# Design review: a nanobody against a MoaD family protein

The starting design is a 116-residue nanobody (VHH) that sits across a helical stretch of its target, a MoaD family protein.

Target sequence: MIVKVKAFANLRKVFGGEMKVNLKEGAVLKDLLSPVFLPPKAAEAIIDNRSGNIKPSILILKNGRNIRFLGGLLAELEDGDEVSIFPPIGGG

Starting binder: EVQLVESGGGLVQPGRSLTLSCAASGFTVSDSAMGWYRQAPGKQRELVAAISDVLELYADSVKGRFTISRDNAKNSIYLQMNSLRPEDTALYYCAATDLATFKSYWGQGTQVTVSS

Structure prediction before any mutation:
Amino acid sequence: MIVKVKAFANLRKVFGGEMKVNLKEGAVLKDLLSPVFLPPKAAEAIIDNRSGNIKPSILILKNGRNIRFLGGLLAELEDGDEVSIFPPIGGG
Amino acid sequence: EVQLVESGGGLVQPGRSLTLSCAASGFTVSDSAMGWYRQAPGKQRELVAAISDVLELYADSVKGRFTISRDNAKNSIYLQMNSLRPEDTALYYCAATDLATFKSYWGQGTQVTVSS
Repeated sequence: MIVKVKAFANLRKVFGGEMKVNLKEGAVLKDLLSPVFLPPKAAEAIIDNRSGNIKPSILILKNGRNIRFLGGLLAELEDGDEVSIFPPIGGG
Repeated sequence: EVQLVESGGGLVQPGRSLTLSCAASGFTVSDSAMGWYRQAPGKQRELVAAISDVLELYADSVKGRFTISRDNAKNSIYLQMNSLRPEDTALYYCAATDLATFKSYWGQGTQVTVSS
């Protein structure tokens, strides 16, 4: 399945532009966002290394819906999904 | 206790090949996302290749030349590096993300030097 990842604002510097990722069927969001698949500065920007959780100030949407309501890192992925990652806005 | 131990680095001439190995202990390679990173002097650490049950990735600069693989029986991953160039000179690190805890671990690195 093909999933698109887009980062916005400052995060474009560490993620680059839009990327398309070919994942095995049944993959979940953590499979896509595992730090070993990310540029090191991208992983540091969005993951709290102490807890293994997404940093609270980072907004991640799947098809426009906040993943915190879709199972977080366990959110299911489907072919054609778009994952959008936004940095903190207005301070923290 | 988690450990990642890299080996196989060395000095080679341009155009030659090397195979890097990373032996893991304290966790299971097949239940993890595993990867290779590299850092040249004065440069930032960059992703080279990574692998899990659902994904295999390569940096654009190494596509077609490098191949990552896993050997679950030996709890190890490998990086086959073909057609080496001076630009591939770097300290190469093995890395892992434990998918149960989502925590990441790094090895000490193995030096690869490509020079005439």

Numbering is sequential along each chain, with no antibody scheme. Nothing is measured in the lab: every structure and every effect is a computed prediction.

The binder surrounds target F37 with A33 from CDR1 and A50, S52, L55 and L57 from CDR2. Binder L55 also reaches target V21 and L23, while binder V54 pairs backbones with target K24. Framework Y37 hydrogen-bonds to the target backbone at P35, V36 and L38. In CDR3, T97 rests on target S34 and P35, the L99 backbone bonds to target K30, and F102 sits among target K30, S34, P35, I47, G52 and L73.

Each candidate makes one binder mutation in the current lead, which is initially this design.

## 1. F102Y

F102Y is predicted to make the binder far less sticky toward the target. The phenylalanine lies against target P35, I47 and L73, among others, whereas the tyrosine variant cannot be placed reliably. The added hydroxyl may be costly to bury in such nonpolar surroundings.

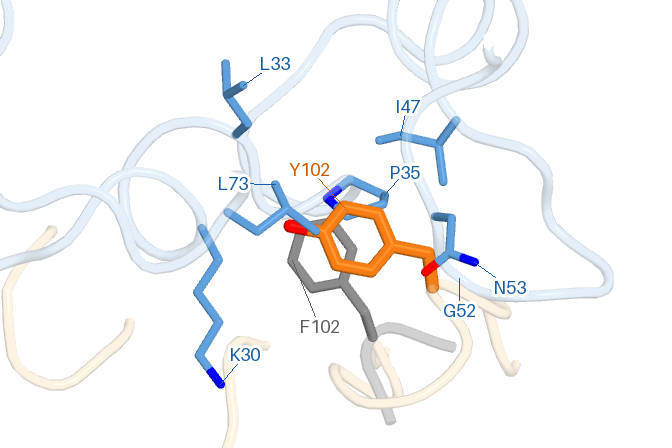
F102Y laid onto the earlier pose, with the old side chain gray, the new one orange, and target residues including K30, P35, I47 and L73 blue. The close-ups each come from a single predicted structure, whose polar contacts are dashed; the description keeps to bonds found in a majority of the models.

## 2. I51M

With I51M in place, predicted binding is stronger than for the current lead. Both side chains only graze target F37, but elsewhere binder S104 gains contact with target P35. The flexible, unbranched methionine may help indirectly by changing how CDR2 settles. I51M is carried forward.

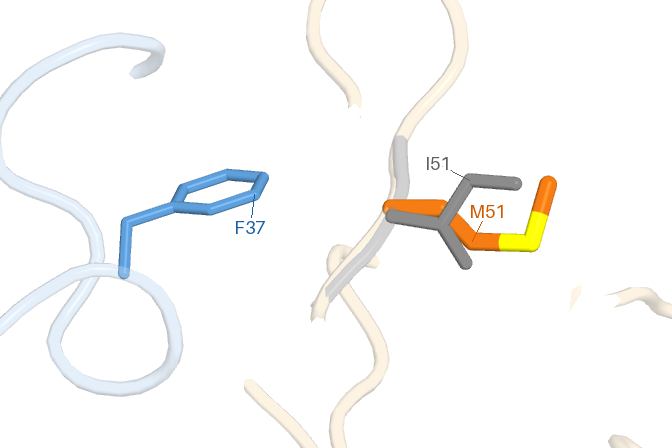
I51M beside target F37.

## 3. T97F

The T97F form is expected to grip the target far less tightly. Threonine fits against target S34 and P35, and with phenylalanine no dependable binding arrangement emerges. The ring is probably too large for the space between CDR3 and the target.

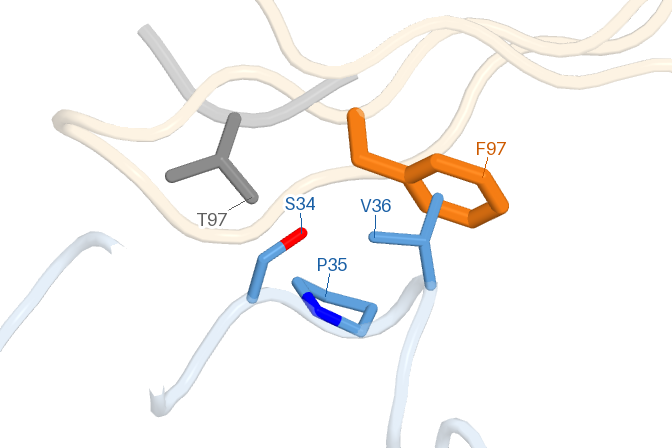
T97F with target S34, P35 and V36.

## 4. D98L

For D98L, the computed consequence is a gain in complex formation. Neither residue at this CDR3 position holds a steady target contact. Neighbouring binder T97 gains contact with target V36, while binder S104 loses target P35. Removing the charge may shift the loop favorably, though the contacts leave the cause open. The current lead now carries I51M and D98L.

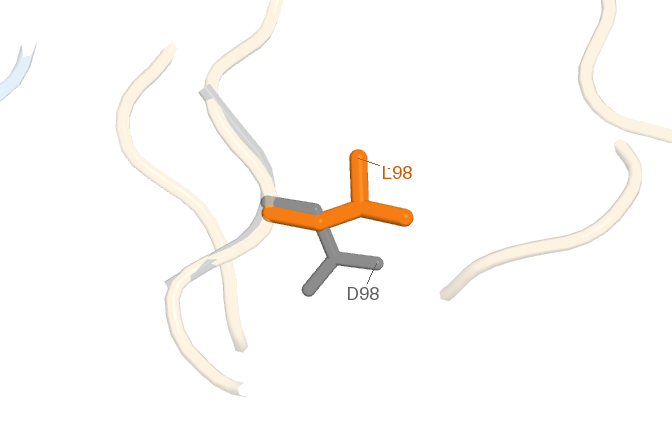
D98L, with no target residue close enough to be drawn.

## 5. S104T

The verdict on S104T is essentially unchanged predicted binding. This CDR3 position bonds to target N49 through its backbone, which either residue can do. Threonine also touches target P35, to no evident benefit, so the current lead keeps serine.

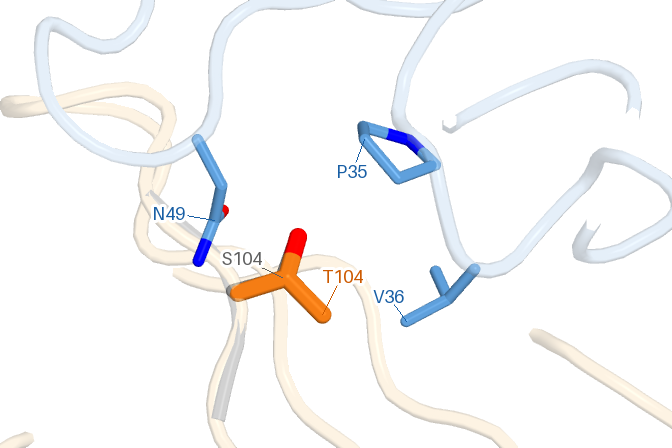
S104T with target P35, V36 and N49.

## 6. S52I

The S52I variant's modelled affinity is far lower than the current lead's. The small CDR2 serine lies against target F37, and the isoleucine variant has no reliable placement. Although a hydrophobic side chain generally suits an aromatic neighbour, this branched one probably crowds the ring.

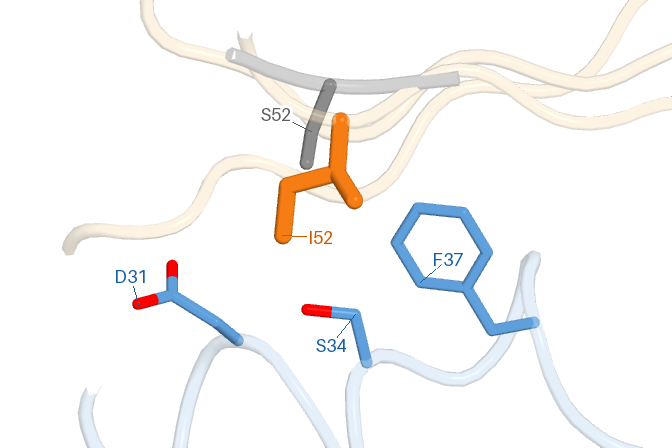
S52I laid onto the earlier pose, with target D31, S34 and F37.

## 7. F102V

F102V renders the binder much less sticky in the prediction. In the current lead, the ring fills a target pocket lined by K30, L33, S34, P35, I47, G52 and L73. With valine, the complex becomes uncertain. Being nonpolar is apparently not enough, and valine is likely too short to fill the pocket.

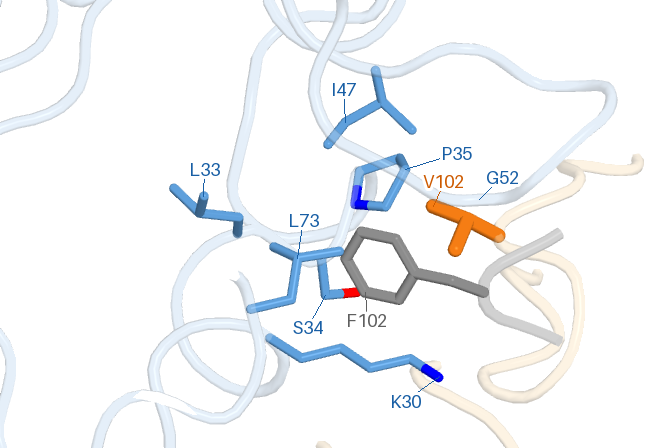
F102V among target residues including L33, P35, I47 and L73.

## 8. T97R

With T97R in place, computed binding is far weaker than for the current lead. Threonine contacts target S34, P35 and V36 and hydrogen-bonds to the V36 backbone. Arginine touches only S34, bonding to that backbone instead. Binder Y37, S52 and K103 also lose their packing against target P40, F37 and S51, respectively. Such widespread losses suggest that the long side chain pushes the binder out of its seat.

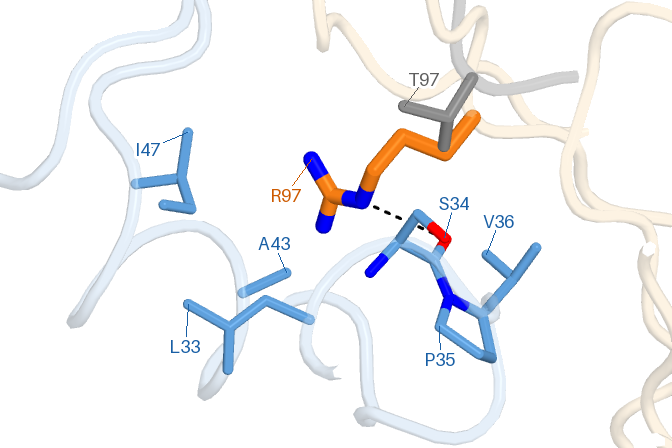
T97R with target L33, S34, P35, V36, A43 and I47.

## 9. T101Q

The T101Q form is predicted to hold the target less tightly. This CDR3 threonine only brushes target S51 and G52. Glutamine makes no lasting contact, and binder K103 no longer rests on target S51. Threonine may matter chiefly for shaping the loop around binder F102 and K103.

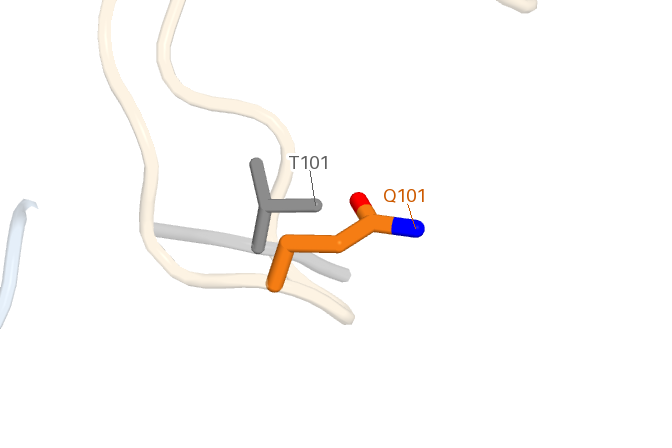
T101Q, with no target residue near enough to appear.

## 10. F102M

F102M brings a predicted loss in complex formation. Methionine still reaches target K30, G52 and L73, but gives up the ring's contacts with L33, S34, P35 and I47. The loss is milder than with valine or tyrosine, which fits a pocket that accepts a long nonpolar chain but is better filled by a plain aromatic ring.

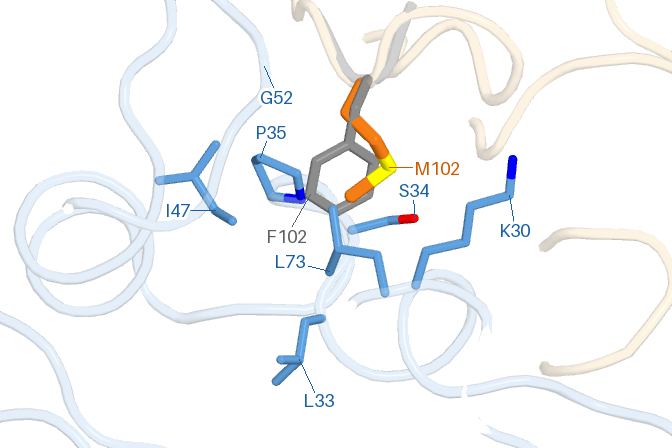
F102M among target residues including K30, P35, I47, G52 and L73.

## 11. A96M

For A96M, the computed verdict is greatly reduced binding. Alanine and methionine alike make only marginal contact with target V36. Further along CDR3, however, T97 loses target S34, F102 loses target L73, and K103 loses its hydrogen bond to the target R50 backbone. Extra bulk at the base of the loop seems to displace the residues that engage the target.

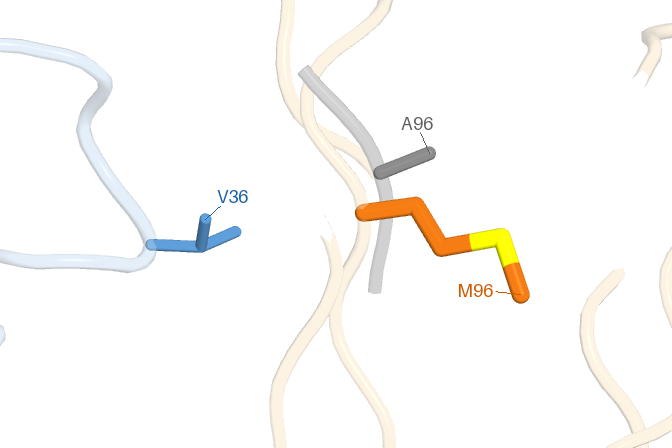
A96M beside target V36.

## 12. T97W

The T97W variant's expected affinity is far below the current lead's. Threonine's close fit along target S34, P35 and V36 gives way to a complex with no trustworthy arrangement. Together with the phenylalanine and arginine results, this points to a size limit, whether the larger residue is aromatic or charged.

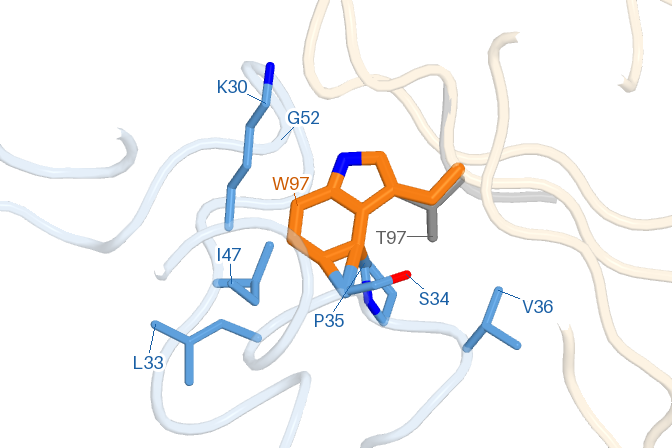
T97W with target residues including S34, P35, V36 and I47.

## 13. T101Y

T101Y leaves the modelled binder far less sticky toward the target. Threonine just skims target S51 and G52, so its direct contacts do not explain why the tyrosine variant cannot be placed with confidence. As with glutamine, losing a compact, beta-branched residue may alter the shape of CDR3.

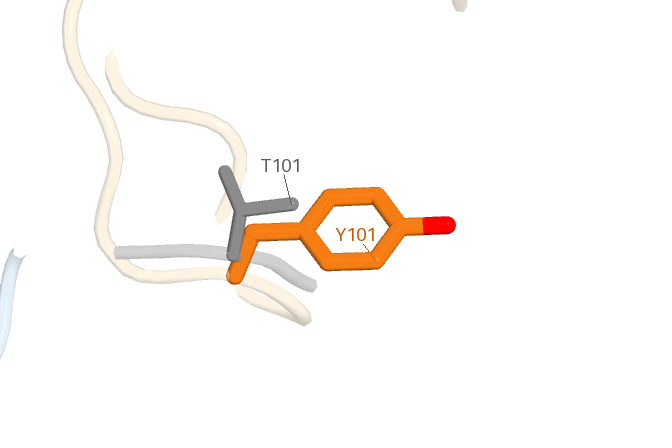
T101Y, with no target residue within drawing range.

## 14. L55F

With L55F in place, binding is predicted to be far weaker. The CDR2 leucine spans target V21, L23 and F37, while the phenylalanine variant has no well-defined position on the target. The patch is hydrophobic, so the likelier problem is the shape of the broad, rigid ring.

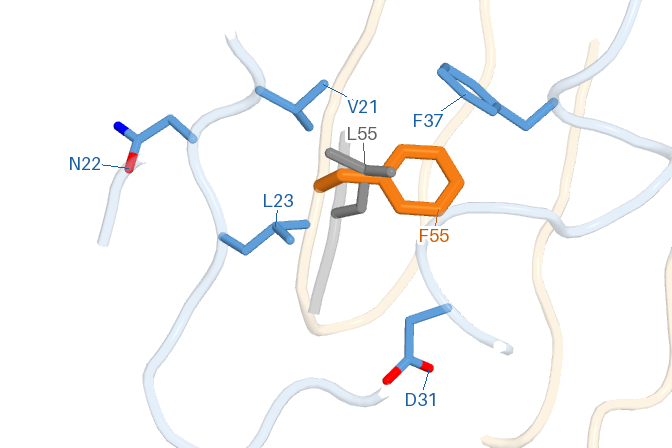
L55F with target V21, N22, L23, D31 and F37.

## 15. A33T

The A33T form has a much looser computed grip on the target. The CDR1 alanine touches target F37, whereas threonine meets target S34 and V36 instead. Binder S52 also loses target F37, and binder L55 loses target V21. Even this modest enlargement appears to disturb how the target's ring sits against CDR2.

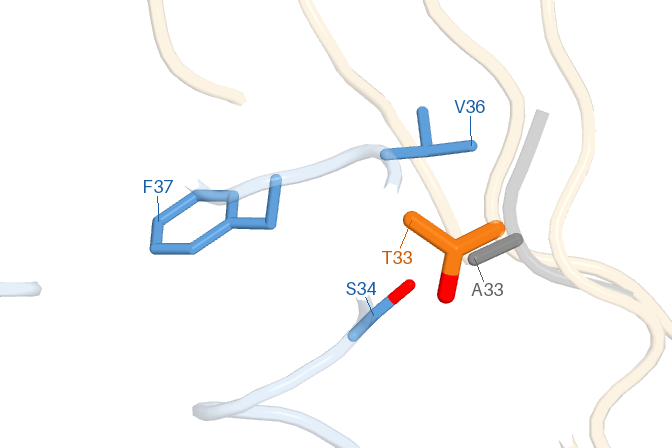
A33T with target S34, V36 and F37.

## 16. K103Y

The consequence of K103Y is a large predicted loss in complex formation. Tyrosine keeps lysine's hydrogen bond to the target R50 backbone and its contact with target S51, and adds packing against R50. Next door, binder S104 loses its backbone bond to target N49. The ring may pull this end of CDR3 out of line, though the contacts hardly account for so large a drop.

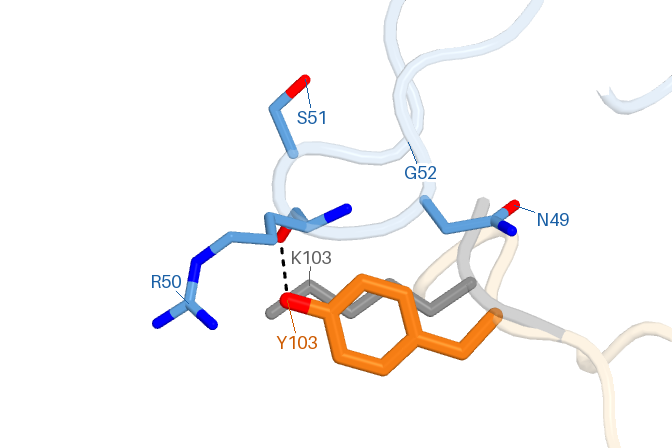
K103Y with target N49, R50, S51 and G52.

## 17. L55R

The verdict on L55R is improved predicted binding. Arginine keeps leucine's contacts with target V21, L23 and F37 and adds hydrogen bonds to the target backbone at D31 and L32. Its flexible stem probably covers the hydrophobic patch in a way phenylalanine cannot, while its charged tip reaches backbone carbonyls. Elsewhere, binder S104 regains target P35, and binder T97 loses its packing against target V36. L55R joins I51M and D98L in the current lead.

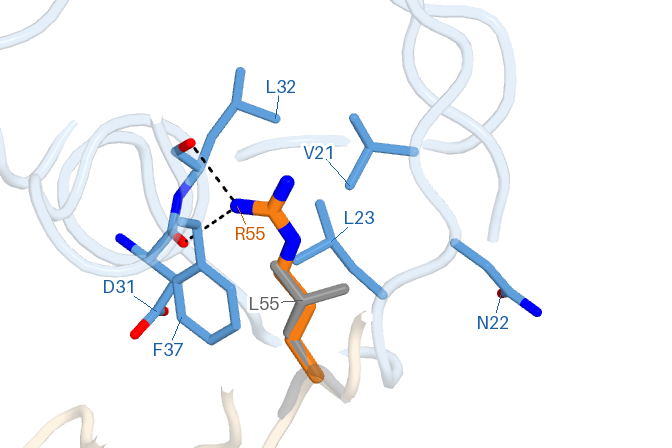
L55R with target V21, N22, L23, D31, L32 and F37.

## 18. L99Y

The L99Y variant's modelled affinity is lower than the current lead's. Both residues lie against target K30 and bond to it through the CDR3 backbone, so the ring adds no new partner. Binder S104 loses target P35, but that contact does not track the outcome in other candidates, and the cause remains unclear. Leucine stays.

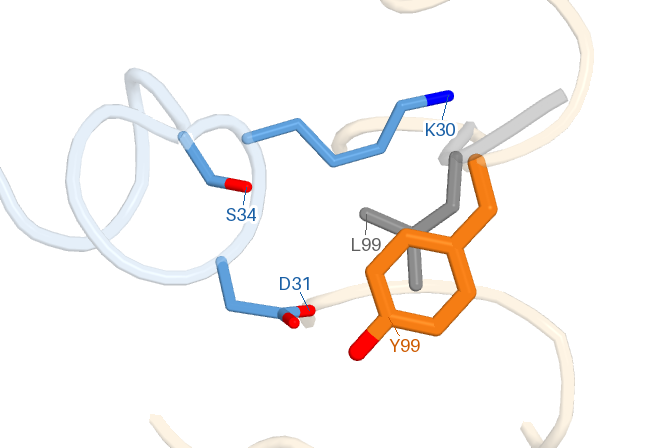
L99Y with target K30, D31 and S34.

## The final design

The best design in the series carries I51M, L55R and D98L. It is predicted to bind far better than the start, and its interface is modelled with confidence.

Final binder: EVQLVESGGGLVQPGRSLTLSCAASGFTVSDSAMGWYRQAPGKQRELVAAMSDVRELYADSVKGRFTISRDNAKNSIYLQMNSLRPEDTALYYCAATLLATFKSYWGQGTQVTVSS

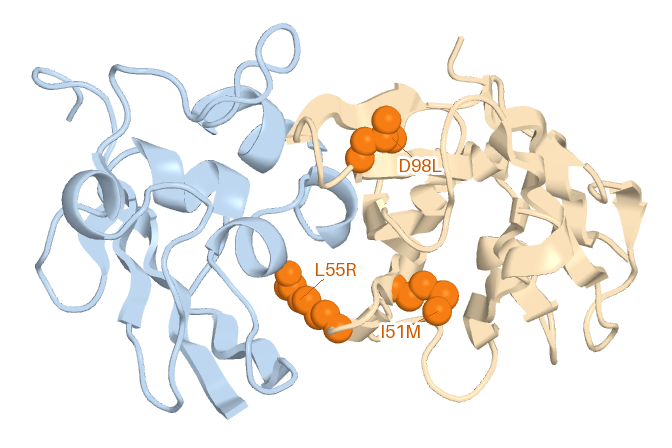
The whole final complex, with the target pale blue, the binder pale orange, and the side chains changed by I51M, L55R and D98L as orange spheres.

## What this target wants

The predictions favor a close-fitting cradle for target F37. Small binder residues A33, A50 and S52 leave room for the ring, and binder L47, R55 and L57 complete the enclosure. At binder position 55, arginine does best, apparently because it combines nonpolar packing with hydrogen bonds to the backbone of target D31 and L32.

In CDR3, the predictions favor phenylalanine at 102 for the pocket around target L33, P35, I47 and L73, and a compact threonine at 97 that can bond to the target V36 backbone. Binder L99 and K103 are preferred over tyrosine, while position 104 accepts serine or threonine. Framework Y37 and CDR2 V54 supply further bonds to the target backbone, though no candidate varies them.

Binder positions with little direct contact also matter, possibly by shaping the loops. Methionine is favored at 51, alanine at 96, leucine at 98 and threonine at 101.

The main thing to avoid is bulk where the fit already looks close. Every enlargement tried at binder positions 33, 52, 96, 97 and 101 lowers predicted binding, as does every newly introduced aromatic ring and every replacement tried for binder F102.